Nanobody variants at the surface of a RidA family protein

The nanobody covers a largely helical surface of a RidA family protein, together with neighbouring loops and a stretch near the N terminus. Every structure described here, and every gain, loss or neutral effect, is a computational estimate rather than a measurement.

Target sequence: MRQNIGGTSKWESVVGYSRAVRLGQQVFVAGTTATVEGEVVHVGDAAQQTRVILDIIGAALAQAGATLNDVVRTRIYVTDISRWEEVGRVHGEVFGEVRPATSMVQVAALIDPRLLVEIEADAVVPEQR

Starting nanobody: ELQLVESGGGLVQAGGSLTVSCAASGSIAGVVTLGWSRQAPGKERELVAEIYSTGWTYYADTVKGRFTISRDNAKNTLYLQMNSLKPEDTAMYYCAAIVLEPWNTELYRYWGQGTQVTVSG

This is the structural model for those sequences.
């Protein structure tokens, strides 16, 4: 059974995407940025942007009946790979015991130049949930 | 609908301490982040502290080591303990909530009405 998480915001209906999608035991969380009401928060601060991102991912997972402990994969997109440690340490604070399969790569740009980090996550929910 | 009501502001002398509180009521589902911002007369509102649903806290550099944010989930109440207060901390202090509502991908920010903190010195 498929469940789309997320509303009918202007960009969702135009682009055709959801905050997250659950299909059976699998949950796929869309690329998430430190954006609130269309504005980037913690501009210039990669660690704090990462903290906001992981908090939002956790909230999105909860709407799909999952938790951060169910995460099996993260993909981390940064605009400056030389700052990997700022992002990676925050990721490790959240996932130090869960230890998902993870990649971090530099991209040419994110959709707003004030964004330093974007993260997508995949989770697998135990059958009982 | 989510409502945020601040209390505990007042007049305090420099070097003193004060705790402000924010009671959250109504639709509290989907709250991701709670925080305090402040606005001094003629200045833009600035972020002071945040507490995330994961338990992490953030503090602006101007208040690190002096202010402590905390929450009591049983009472749906957010606190800001302010120690070693300076005249520069004089401002209206606003409670804020960042919310991811079910069926929405956009995050919304809700504000309280504010509580005045005045530091004389």
């Amino acid at each position: 059974m498929r469940q789309n998480i997320g509303g009918t915001s202007k960009w969702e209906s135009v682009v055709g995407y959801s905050r997250a999608v659950r299909l059976g035991q699998q949950v796929f969380v869309a690329g998430t940025t430190a954006t609130v009401e269309g504005e980037v928060v913690h501009v210039g601060d990669a660690a704090q942007q990462t903290r906001v991102i992981l908090d939002i991912i956790g909230a999105a997972l909860a709407q799909a009946g999952a938790t951060l402990n169910d995460v099996v994969r993260t993909r981390i997109y940064v605009t400056d790979i030389s700052r990997w440690e700022e992002v990676g340490r925050v990721h490790g604070e959240v996932f130090g015991e869960v230890r998902p399969a993870t990649s971090m790569v530099q991209v040419a740009a994110l959709i707003d130049p004030r964004l330093l980090v974007e993260i997508e996550a995949d989770a697998v929910v135990p059958e009982q949930r | 609908e989510l409502q945020l009501v601040e209390s505990g502001g007042g007049l305090v002398q420099a070097g003193g301490s004060l705790t402000v509180s924010c009671a959250a009521s109504g639709s509290i589902a989907g709250v991701v982040t709670l925080g305090w911002s402040r606005q001094a007369p003629g200045k833009e509102r600035e972020l002071v502290a945040e507490i995330y649903s994961t338990g992490w806290t953030y503090y602006a550099d101007t208040v690190k080591g002096r202010f402590t944010i905390s929450r009591d989930n049983a009472k749906n109440t957010l606190y800001l303990q302010m120690n070693s207060l300076k005249p520069e901390d004089t401002a209206m202090y606003y409670c804020a909530a960042i919310v991811l509502e079910p069926w929405n991908t956009e995050l919304y920010r809700y504000w309280g009405q504010g509580t005045q903190v005045t530091v004389s010195g």

Numbering is sequential along each chain and follows no antibody scheme. CDR1 and CDR2 meet the target helix carrying Q48, R51 and D55, while CDR3 reaches from target V36 and E37 across to E12 and R19. Each step edits the best design so far, called the parent.

Step 1 is Y108L in CDR3, and its predicted affinity class is essentially unaltered. Both tyrosine and leucine only graze target E37, suggesting that the ring contributes little. Elsewhere, binder R109 gains packing against target E37, and binder E106 loses it against target S9. The parent is retained.

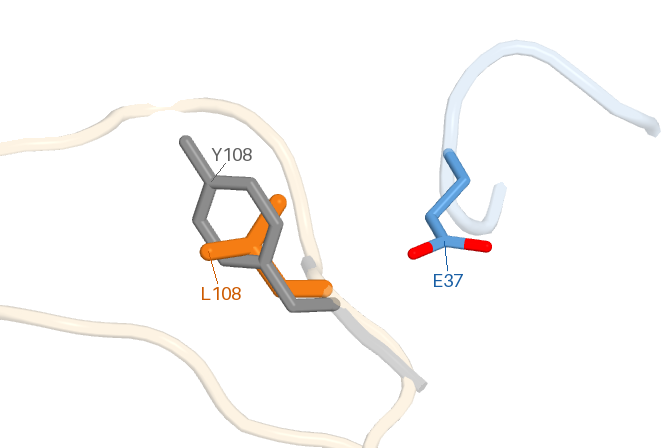
Y108L beside target E37, with the old side chain in gray, the new one in orange and the target in blue. In every panel, a dashed line is a polar contact in that particular model; some don't hold up in repeat predictions, and the text doesn't count them.

Under W56F in CDR2, step 2, modelled binding is about the same. Tryptophan lies against target R51 and E93, and phenylalanine keeps both while adding V94. A smaller aromatic ring appears to serve about equally here, and the edit is not carried forward.

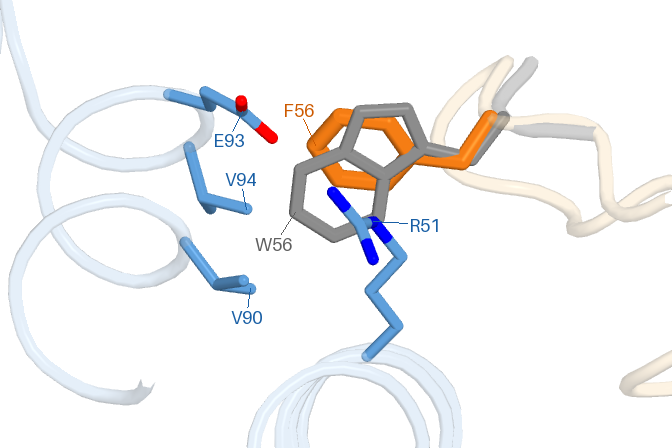
W56F with target R51, V90, E93 and V94.

Once E50N+S53T is made in CDR2 at step 3, the binder is predicted to bind far more loosely. In the parent, E50 hydrogen-bonds to target H42, and S53 bonds to target D55 through both backbone and side chain. The variant cannot be placed reliably, so its contacts are unknown. Either the lost charge or the added methyl group could be responsible, and neither edit is kept.

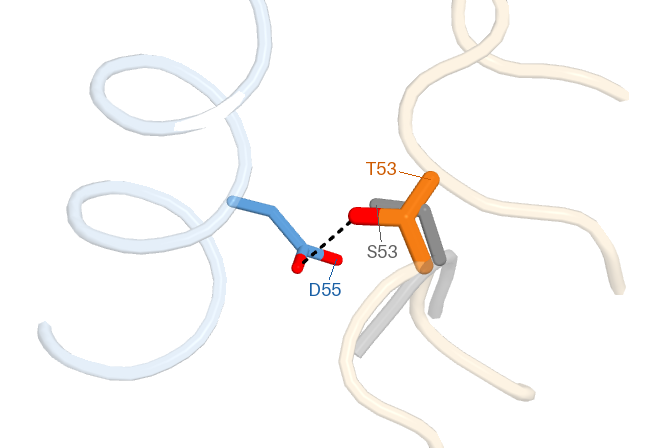
S53T with target D55.

The computed outcome of step 4, T54L in CDR2, is a large improvement in engagement of the target. Leucine keeps threonine's backbone hydrogen bond to target D55 and adds packing against that residue and target L68. Covering this partly nonpolar patch plausibly outweighs what is lost: the side-chain bonds from binder T33 and S53 to target D55, and the packing of binder W56 against target E93. This variant becomes the parent.

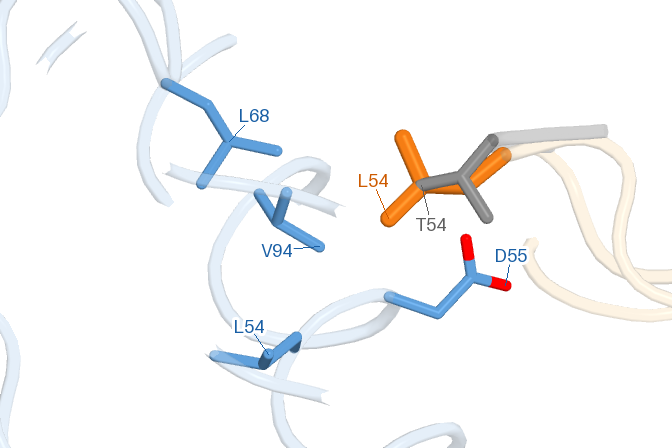
Binder edit T54L with target L54, D55, L68 and V94.

In the Y52R variant of step 5, the predicted interaction is greatly weakened. This CDR2 tyrosine hydrogen-bonds to target H42 and Q48 and rests on R51, V52 and D55. With arginine, no dependable binding arrangement emerges. Removing the ring and bringing a positive charge near target R51 are both possible causes. The parent keeps Y52.

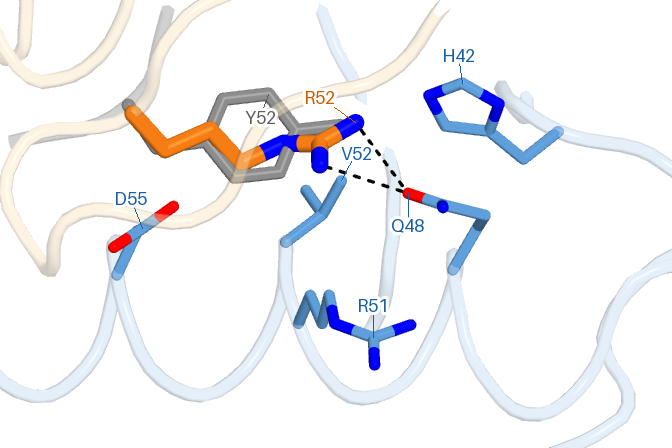
Y52R with target H42, Q48, R51, V52 and D55.

For step 6, Y58L in CDR2, the expected affinity class is compromised. Tyrosine sits against target H42 and Q48, which leucine scarcely reaches. Binder S53 regains its side-chain bond to target D55, but the bonds from binder E50 to target H42 and from binder Y52 to target Q48 disappear, as does the packing of binder T105 against target S18. The ring may therefore help organize its polar neighbours, and it is retained.

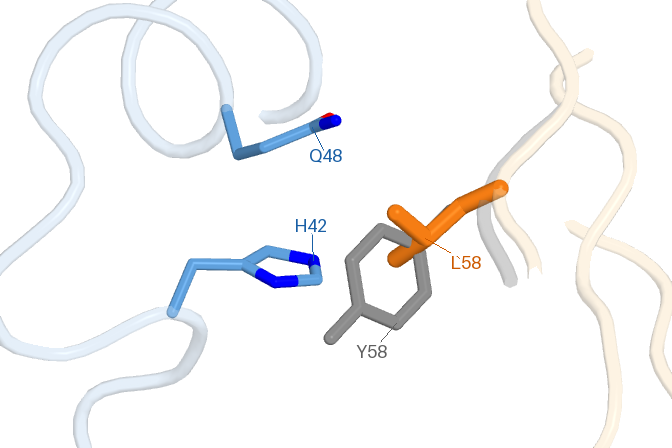
Y58L with target H42 and Q48.

Under W56E, step 7, computed binding is far worse. In the current parent, this CDR2 tryptophan contacts target R51, L54, V90 and V94 and hydrogen-bonds to E93. The glutamate variant yields no trustworthy model of the complex. Since phenylalanine is tolerated in the earlier parent, the likely problem is replacing a ring with a carboxylate among nonpolar groups and beside target E93. The edit is dropped.

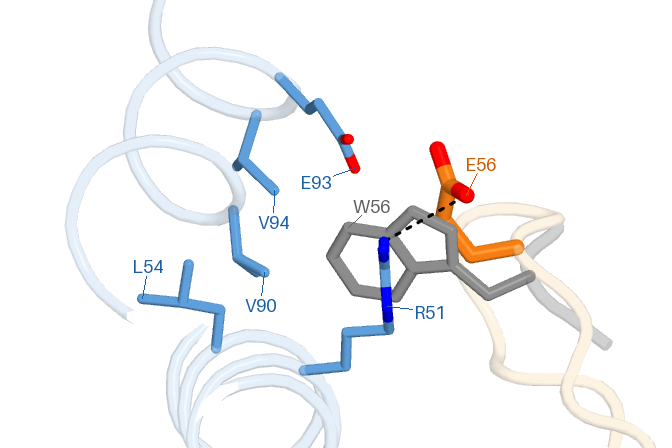
W56E with target R51, L54, V90, E93 and V94.

Once L100V is introduced into CDR3 at step 8, the binder is expected to hold the target more loosely. Both residues make a backbone hydrogen bond to target Q63, but leucine covers target A59 and A60, whereas valine meets I56 and A59. Binder V32 also loses packing against target I56, and binder T105 against target S18, although binder S53 recovers its side-chain bond to target D55. Valine may be too short to fill this site, and the parent stands.

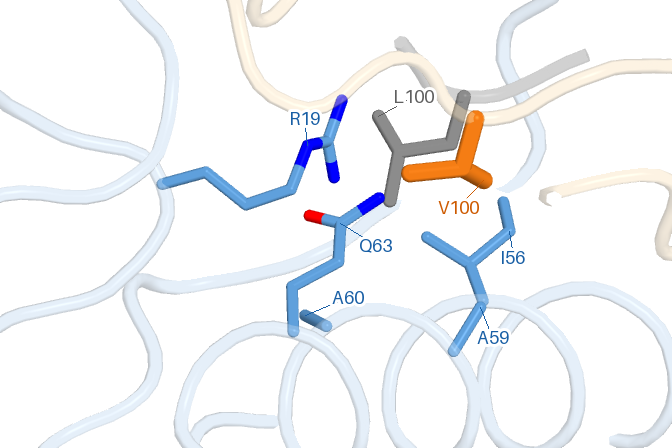
L100V with target R19, I56, A59, A60 and Q63.

The modelled outcome of step 9, T105W in CDR3, is no appreciable change in engagement. Threonine hydrogen-bonds to target S9, E12, Y17 and R19 and lies against S18. Tryptophan instead spreads over target I5, G6, R19, A60 and Q63, bonding to the last. Backbone bonds from binder P102 and W103 to target G6 and T8 are lost, and binder E106 approaches the like-charged target E12. The new packing seems only to offset these costs, so T105 stays.

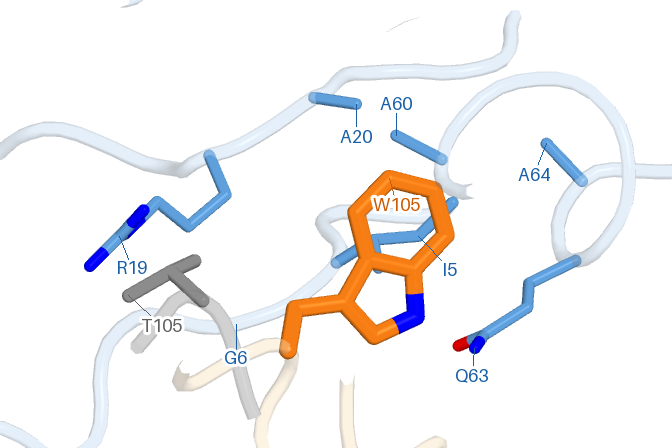
T105W, with the old binder laid onto the new pose, among target I5, G6, R19, A60 and Q63.

In the CDR1 variant V32W, step 10, the computed interaction is severely weakened. Valine fits against target D55 and I56, while the tryptophan variant has no well-defined position on the target. The space against this helix is probably too tight for an indole, and the parent keeps valine.

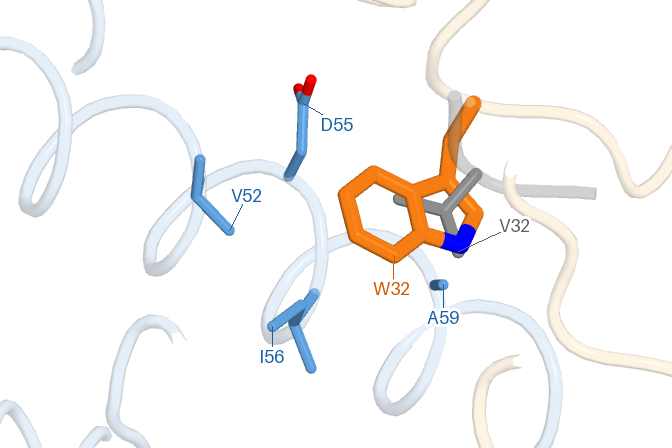
V32W with target V52, D55, I56 and A59.

Step 11 is W103G+N104Y in CDR3, and its predicted affinity class is improved. W103 hydrogen-bonds to target T8 through its backbone, whereas glycine only brushes target G6, G7, T8 and Q63. Position 104 stays peripheral, with asparagine skimming the target's N-terminal stretch and tyrosine just reaching G6. Binder T105 gains packing against target G6 as binder P102 loses its backbone bond there. These contacts do not explain the gain, and neither edit can be credited alone. Both enter the parent.

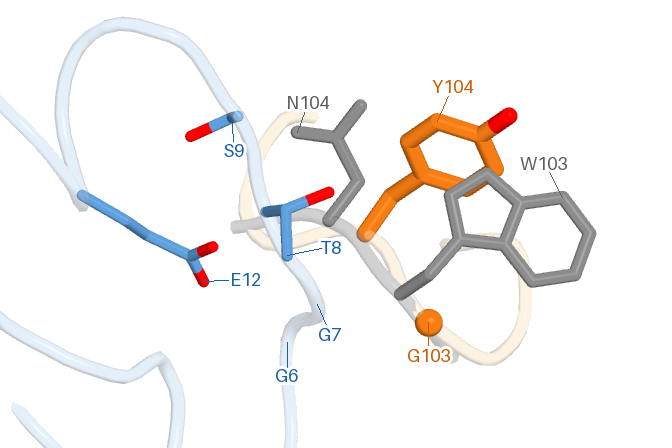
W103G+N104Y with target G6, G7, T8, S9 and E12.

Under T33I in CDR1, step 12, modelled binding is better. The parent's threonine makes only marginal contact with target D55, while isoleucine settles against target V52. It keeps the branched shape but replaces the hydroxyl with hydrocarbon, which likely suits the valine opposite. The edit is carried forward.

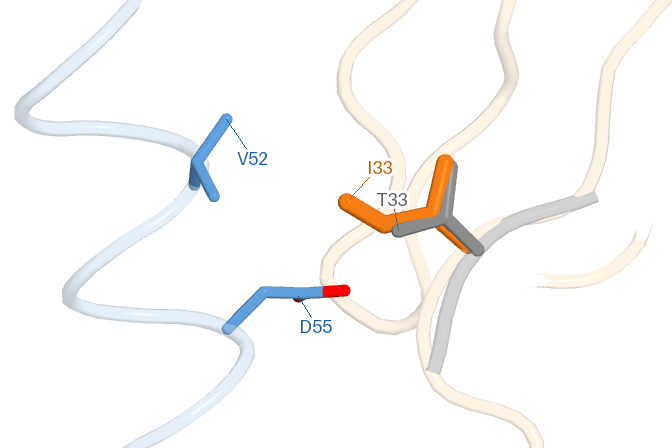
T33I with target V52 and D55.

Once T105S+Y108T is made in CDR3 at step 13, the binder is predicted to bind much as before. Serine preserves the hydrogen bonds and packing with target E12 and R19, though not threonine's packing against G6, Y17 and S18. Position 108 remains at the fringe, near target E37. The hydroxyl and backbone at 105 may supply most of what threonine offers. The parent is unchanged.

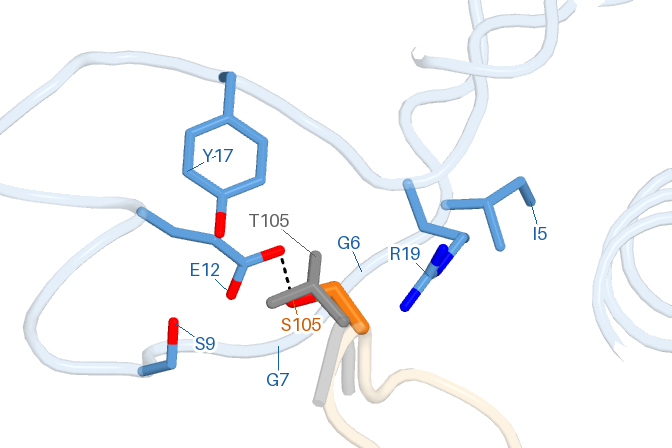
T105S with target residues including G6, E12, Y17 and R19.

The expected outcome of step 14, E50D+L100Y in CDR2 and CDR3, is a large loss of engagement. The shorter aspartate gives up glutamate's hydrogen bond to target H42. Leucine in this parent lies against target R19, A59, A60 and Q63, with a backbone bond to Q63; tyrosine instead bonds to R19 and contacts R19, I56 and A59. Binder G103 gains a backbone bond to target T8. Reduced reach at 50, added bulk at 100, or both could account for the loss, and the pair is discarded.

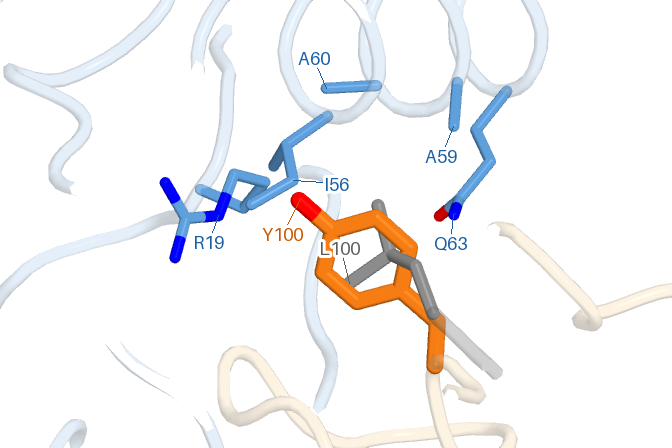
L100Y with target R19, I56, A59, A60 and Q63.

In the CDR3 variant L107V, step 15, the predicted interaction is essentially preserved. Like leucine, valine rests against target V36 and I56 and pairs its backbone with that of target E37. Either aliphatic side chain appears sufficient, and the parent keeps leucine.

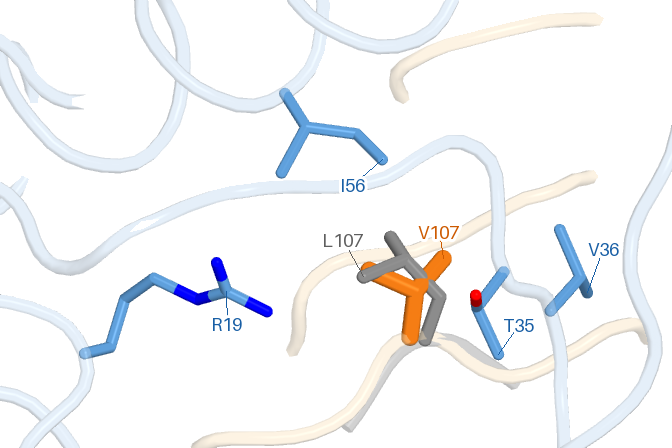
L107V with target R19, T35, V36 and I56.

The best design of the series carries T33I+T54L+W103G+N104Y. It is predicted to bind far better than the starting nanobody, and its interface is modelled with confidence.

Final nanobody: ELQLVESGGGLVQAGGSLTVSCAASGSIAGVVILGWSRQAPGKERELVAEIYSLGWTYYADTVKGRFTISRDNAKNTLYLQMNSLKPEDTAMYYCAAIVLEPGYTELYRYWGQGTQVTVSG

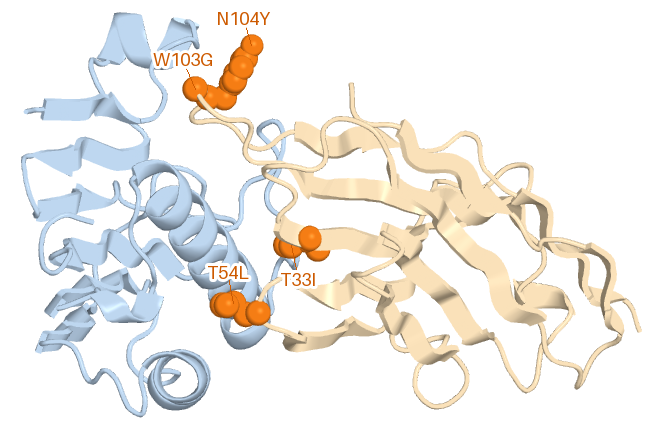
The whole final complex, with the target in pale blue, the binder in pale orange and the side chains that differ from the start as orange spheres.

The predictions favor a binder that lays fitted nonpolar side chains along the target's helices: isoleucine at 33 against target V52, a compact valine at 32 against target I56, leucine at 100 over target A59 and A60, and above all leucine at 54 reaching target L68. They also favor aromatic rings at binder 52, 56 and 58, with either tryptophan or phenylalanine serving at 56 in the starting design. Hydrogen bonds accompany this packing, from binder E50 and Y52 to target H42, from the CDR2 backbone to target D55, and from CDR3 to target E12, R19, E37 and Q63.

CDR3 allows more latitude. G103 and Y104 are favored as a pair, 105 accepts a small hydroxyl side chain or a differently seated tryptophan, 107 takes leucine or valine, and 108 tolerates losing its ring. The changes to avoid, by these predictions, are bulk at 32, arginine at 52, glutamate at 56, leucine at 58 and valine at 100, along with E50N+S53T and E50D+L100Y, whose individual effects remain unresolved.